# Mutating a minibinder against a DUF427 domain-containing protein

Target, a DUF427 domain-containing protein from Alphaproteobacteria: MTEMAADPSSVPIYPAQSDMQPNARRLLVFVRAAGRVRALCEGETGADSQSALLVCELSHSRVYYFPREDVRLDLLVGVAQTSHCPRKGDASYFAFRAADGPVVAWSYEDPIEKAMPLGGYVAFYEDHVTLDIEG

Starting minibinder: MTEKEFKKELLEIMKTVARESAKNLKLGKGGQQSELVLNVNEKDPDVQILKAFMEEYQKDPNSEKAKELLKELLEAIERLEEELKNQ

The site centres on target strand residues L27–R32 and L53–E57, with neighbouring loops and P117. The binder lays its first helix across this surface and pairs a short strand with target L28 and F30.

All structures and outcomes here are computed, not measured. Each round mutates the baseline, meaning the best design so far, and is compared with it.

## Round 1: I13V/E42N

For binding to the target, I13V/E42N is predicted to be harmful. In the first helix, V13 still touches target L27, V29 and C56, with one carbon fewer than isoleucine. In a binder loop, neutral N42 loses the salt bridge to target R25. Looser packing, the lost charge pair or both could be responsible.

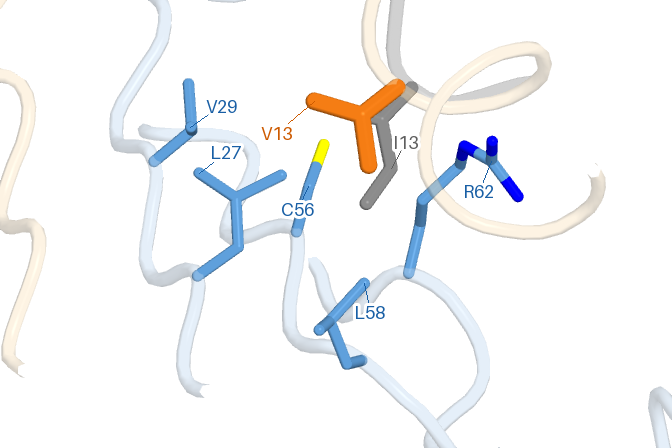
I13V near target L27, V29 and C56, with the old side chain gray, the new one orange and target residues blue. Dashes in these pictures mark polar contacts in a single prediction; some don't hold up in repeat predictions, and the text doesn't count them.

## Round 2: F6L/V37A

F6L/V37A is predicted to weaken binding greatly. Binder F6, in the first helix, rests on target R25 and L58, whereas leucine reaches only L58. On the strand, A37 gives up valine's packing on target L28 and K114 and its backbone hydrogen bond to L28. The pose shifts, plausibly because two anchors shrink together.

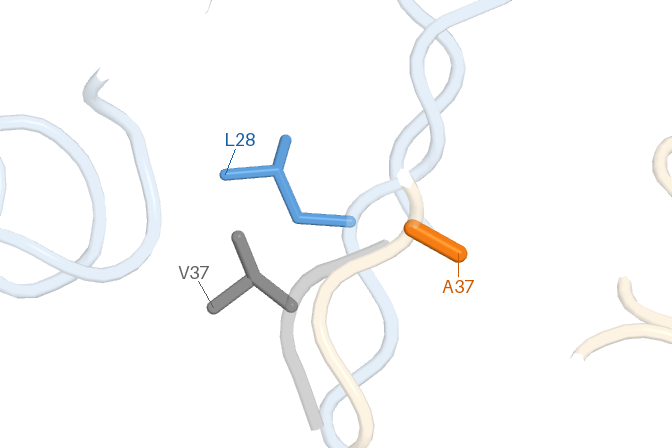
V37A beside target L28, with the old binder laid onto the new pose.

## Round 3: E20D/K23E

With E20D/K23E, computed binding comes out far weaker than for the baseline. Both positions lie in the first helix. The shorter D20 loses glutamate's hydrogen bond to the target A34 backbone and its packing on L54. Binder E23 still meets A34 but leaves G135, the target's last residue, whose terminal carboxylate may repel it.

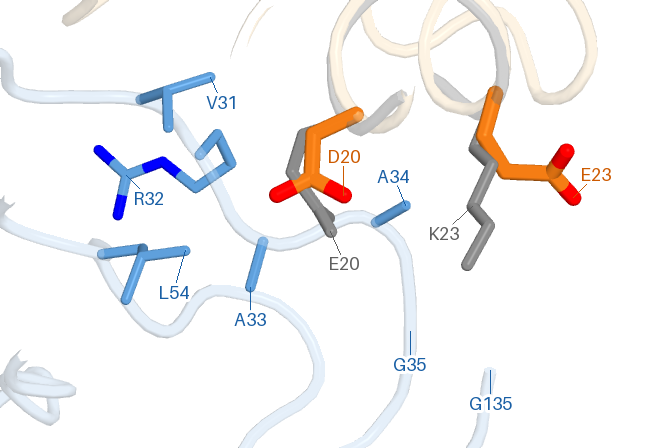
E20D/K23E near target A34, L54 and G135.

## Round 4: I13W/D44K

With I13W/D44K installed, the design is expected to be a far inferior binder. The model finds no reliable pose, so new contacts cannot be read. Tryptophan may be too bulky for the space against target L27, V29 and C56, while K44 puts a positive charge in a loop near target R25.

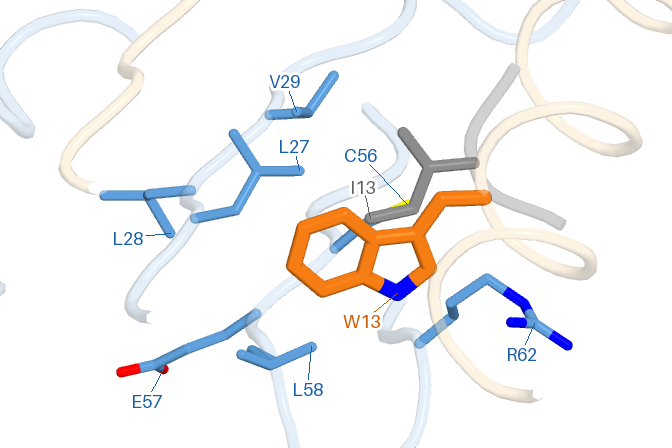
I13W with target L27, V29 and C56.

## Round 5: S21T/L27F

The S21T/L27F change seems to do little to predicted binding. In the binder's first helix, T21 only grazes target V31, as serine did. Binder F27 loses leucine's contact with target A34, which suggests that this contact is dispensable.

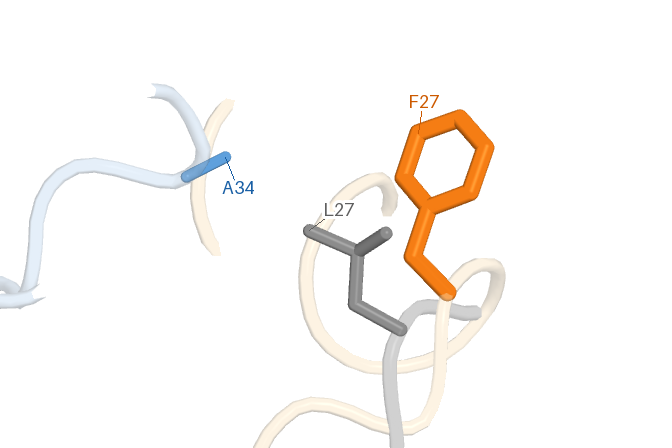
L27F near target A34.

## Round 6: Q33H/L38F

For binding to the target, Q33H/L38F is predicted to be inconsequential. On the binder strand, H33 takes over glutamine's contact with target P117. Binder F38, like leucine, merely brushes target R26 and L27, so its ring adds little to the interface.

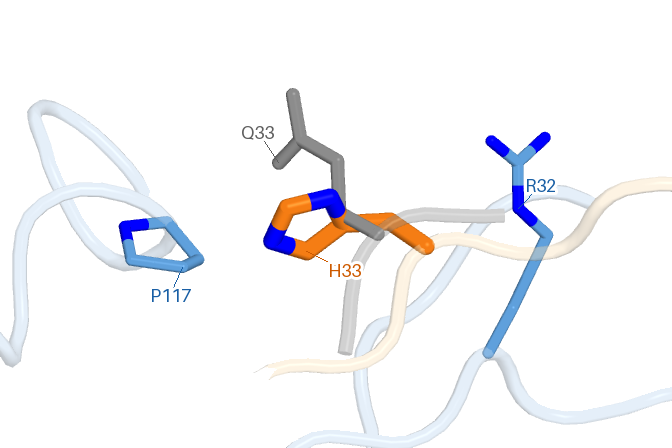
Q33H near target R32 and P117.

## Round 7: Q33K/E35V

Q33K/E35V leaves predicted binding essentially unchanged. Binder K33 lets go of target P117, and V35 picks it up while keeping the backbone hydrogen bond and packing with target F30. Valine suits a strand and this nonpolar patch, but the exchange may simply balance out.

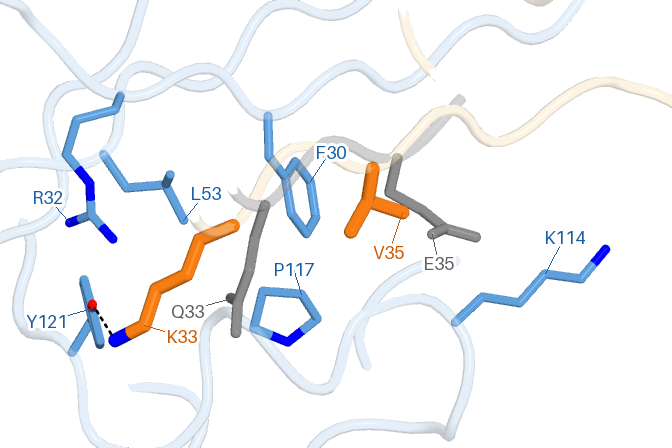
Q33K/E35V near target F30, R32 and P117.

## Round 8: F6Y/L27I

With F6Y/L27I, computed binding comes out about equal to the baseline. Binder Y6 keeps an aromatic ring against target R25 and L58, and binder I27 still touches target A34. Both conservative substitutions preserve the contacts at their positions.

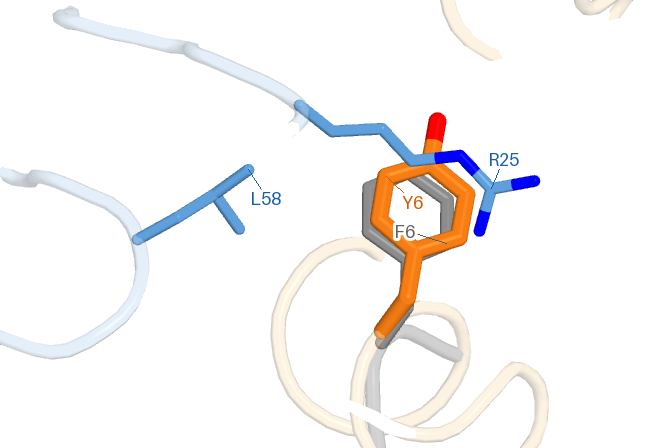
F6Y against target R25 and L58.

## Round 9: E35V/V37D

With E35V/V37D installed, the design is expected to be a superior binder, and it becomes the baseline. Binder V35 again packs on target F30 and P117. Binder D37 keeps the backbone hydrogen bond to target L28 and trades valine's packing for salt bridges with target R26 and K114. Since E35V accompanied no gain in round 7, charge pairing is the likelier cause, although V37D is not tested alone.

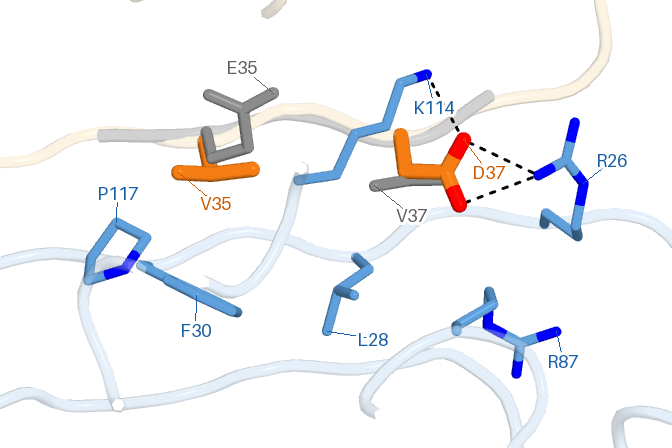
E35V/V37D among target R26, L28, F30, K114 and P117.

## Round 10: K29R/V40P

The K29R/V40P change seems to help predicted binding, and both loop mutations are carried forward. Binder R29 keeps the hydrogen bond to the target A34 backbone and now lies against target R32, despite their like charges. Binder P40, like valine, hardly touches target R26.

Between these loops, binder L36 gains packing on target P117 and L118, and D37 on target L28. In this baseline, D37 also pairs with target R87. Proline restricts the backbone and may help seat the strand, but the two contributions cannot be separated.

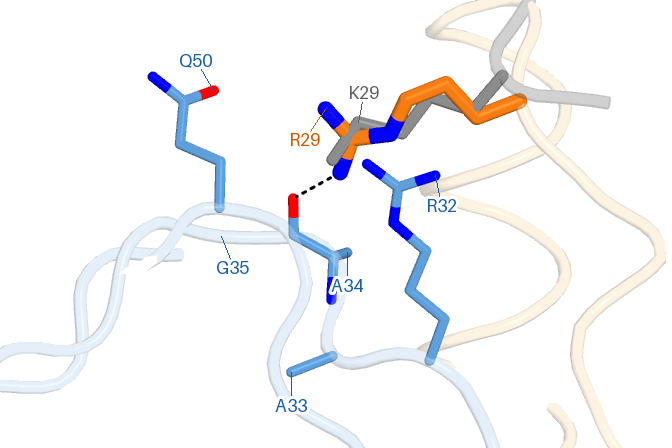
K29R near target R32, A34 and Q50.

## Round 11: K23T/P40Y

For binding to the target, K23T/P40Y is predicted to be very harmful. Binder T23 still touches target A34 but loses the hydrogen bond to G135, and Y40 makes no lasting contact. Backbone hydrogen bonds from binder Q32 to target R32 and from binder L36 to target L28 also disappear. Removing the proline may unsettle the strand.

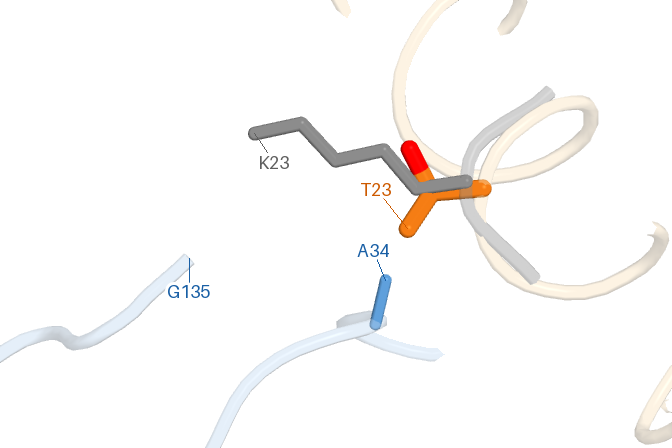
K23T near target A34 and G135.

## Round 12: S21R/L50A

S21R/L50A is predicted to weaken binding severely. Binder S21 and L50, the latter in the second helix, only skim target V31 and L27, respectively, and neither replacement holds a contact. Binder R29 and Q32 lose their packing and backbone bond, respectively, with target R32. Direct contacts do not explain so large a drop, and disturbed packing within the binder is one possibility.

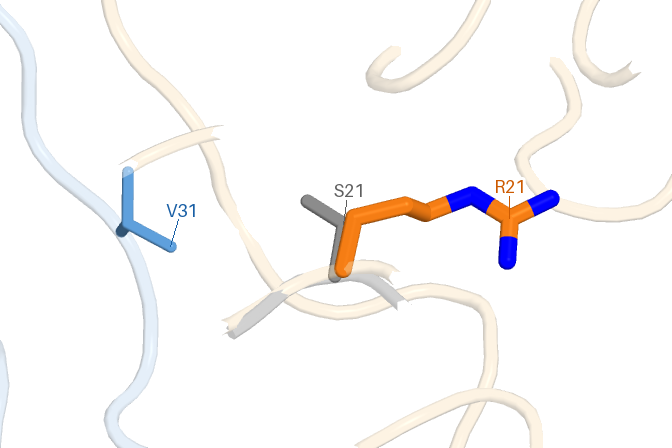
S21R near target V31.

## Round 13: F6I/L27E

With F6I/L27E, computed binding comes out weaker than for the baseline. Binder I6 scarcely reaches target R25 and L58, while position 27 stays marginal to target A34. The salt bridge to target R25 passes from binder E3 to D44. Together with rounds 2 and 8, this suggests a preference for a ring at position 6.

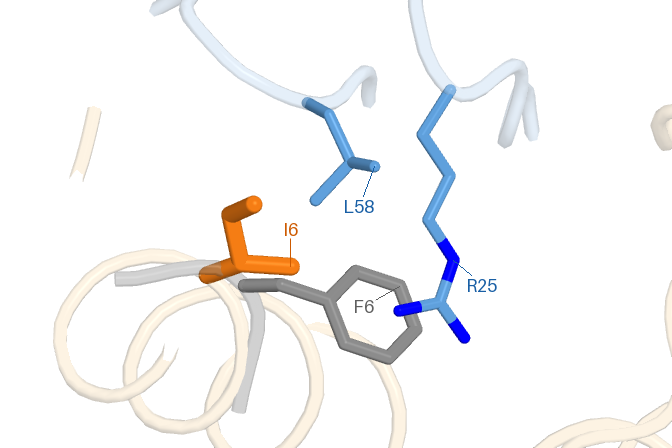
F6I near target R25 and L58.

## Round 14: L10F/L38A

With L10F/L38A installed, the design is expected to be an equivalent binder. In the first helix, the larger F10 now packs on target L27, and on the strand A38 forms a backbone hydrogen bond to target R26. Binder Q32 and S34 lose their backbone bonds to target R32 and F30, perhaps offsetting these gains.

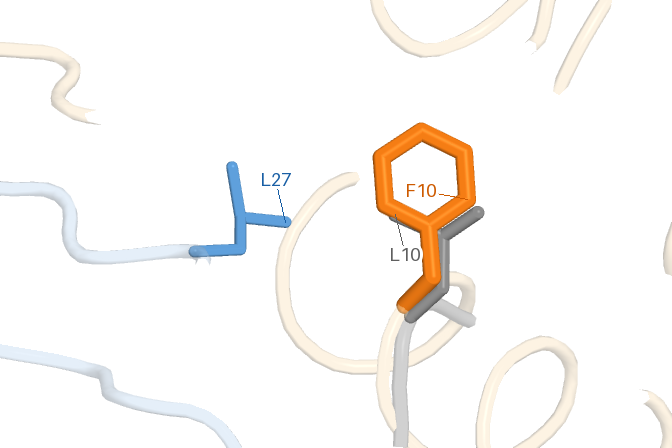
L10F against target L27.

## Round 15: K23I/R29A

The K23I/R29A change seems to make no real difference to predicted binding. Binder I23 keeps contact with target A34, and binder R19 takes over the hydrogen bond to target G135. Binder A29 replaces arginine's contacts with a backbone hydrogen bond to target R32. Neither K23 nor R29 therefore appears essential, at least where other bonds compensate.

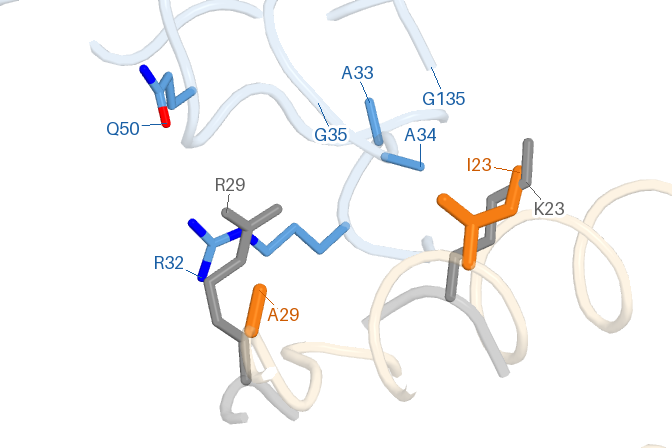
K23I/R29A near target R32, A34 and G135.

## Round 16: P40D/L50Y

For binding to the target, P40D/L50Y is predicted to be harmful. Binder Y50 gains packing on target L27 and V29, while D40 makes no stable contact. The strand pairing rearranges: binder V35 replaces S34 opposite target F30, and binder Q32 loses its bond to target R32. As in round 11, losing proline coincides with altered pairing, though the tyrosine could also be responsible.

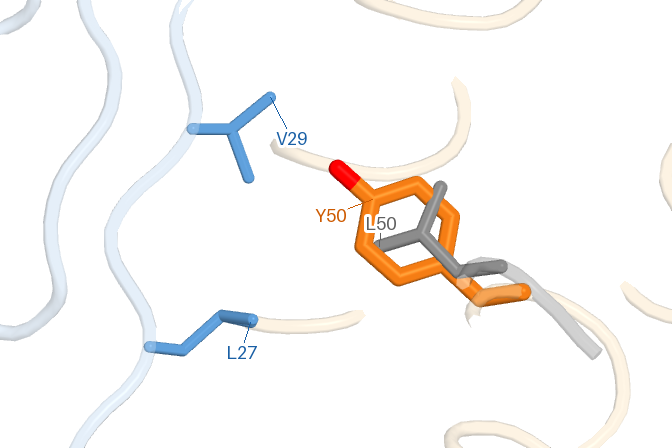
L50Y against target L27 and V29.

## Round 17: E20F/N24E

E20F/N24E is predicted to weaken binding. In the first helix, F20 packs on target V31, A33, A34 and L54 but cannot make glutamate's hydrogen bond to the A34 backbone. Binder E24 swaps a hydrogen bond to the target R32 backbone for a salt bridge with that residue. Nearby, binder I13 loses target L27, and T16 loses target L54 and C56, so the ring may displace the helix.

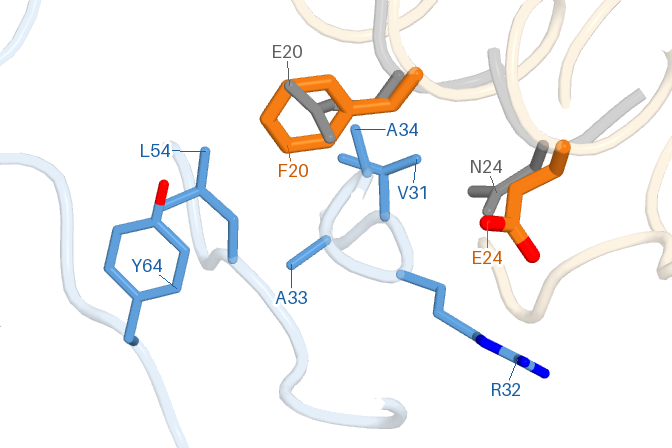
E20F/N24E near target V31, R32, A34 and L54.

## Round 18: Q32Y/D37V

With Q32Y/D37V, computed binding comes out weaker than for the baseline. In the loop before the strand, binder Y32 keeps its contacts with target F30 and R32 and exchanges L53 for P117. Binder V37 loses the salt bridges to target R26, R87 and K114 and the backbone bond to L28. Removing the charge from this basic patch is the more likely cause.

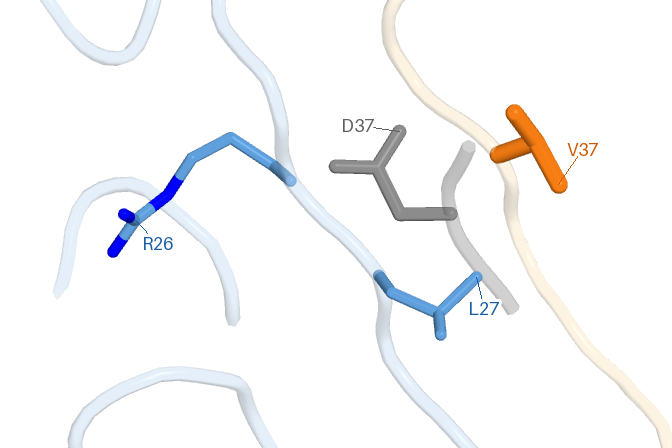
D37V near target R26 and L27, with the old binder laid onto the new pose.

## Round 19: L36N/D37G

With L36N/D37G installed, the design is expected to be an inferior binder. Polar N36 gives up leucine's packing on target L28, F30, P117 and L118, and G37 loses all of aspartate's salt bridges. Neither keeps its backbone bond to target L28. The strand thus loses both nonpolar and charged anchors, either of which could explain the decline.

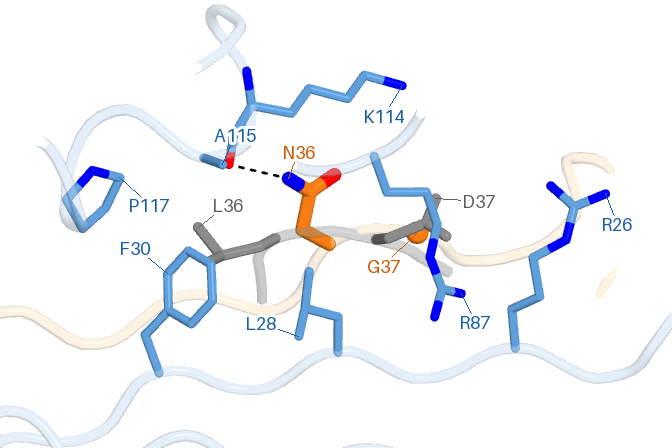
L36N/D37G near target R26, L28, F30, R87, K114 and P117.

## The best design

The best design comes from round 10. It carries K29R/E35V/V37D/V40P and is predicted to bind far better than the starting design, with a confidently modelled interface.

Final minibinder: MTEKEFKKELLEIMKTVARESAKNLKLGRGGQQSVLDLNPNEKDPDVQILKAFMEEYQKDPNSEKAKELLKELLEAIERLEEELKNQ

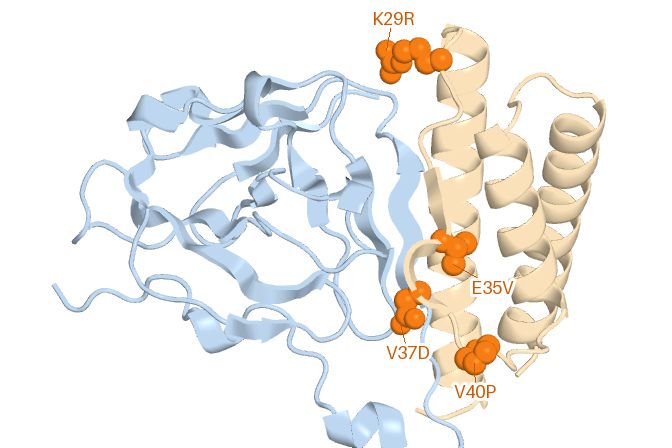
The final complex, with the target pale blue, the binder pale orange and side chains that differ from the start as orange spheres.

## What the target wants from a binder

Because mutations come in pairs, these preferences are inferences. The predictions favor a binder strand paired with target L28 and F30, with aspartate at position 37 facing target R26, R87 and K114, and leucine at 36 covering target F30, P117 and L118. Valine at 35 and proline at 40 accompany the best arrangement.

Along the first helix, they favor an aromatic ring at position 6 against target R25 and L58, isoleucine at 13 against target L27 and C56, and glutamate at 20, able to hydrogen-bond to the target A34 backbone. Binder positions 27, 29, 33 and 38 tolerate several side chains.

The predictions disfavor removing the charge at position 37, resizing 13 or 20, placing glutamate or threonine at 23, and replacing P40 or L50. Added packing from a larger side chain brings no predicted gain where it coincides with lost strand pairing or helix contacts.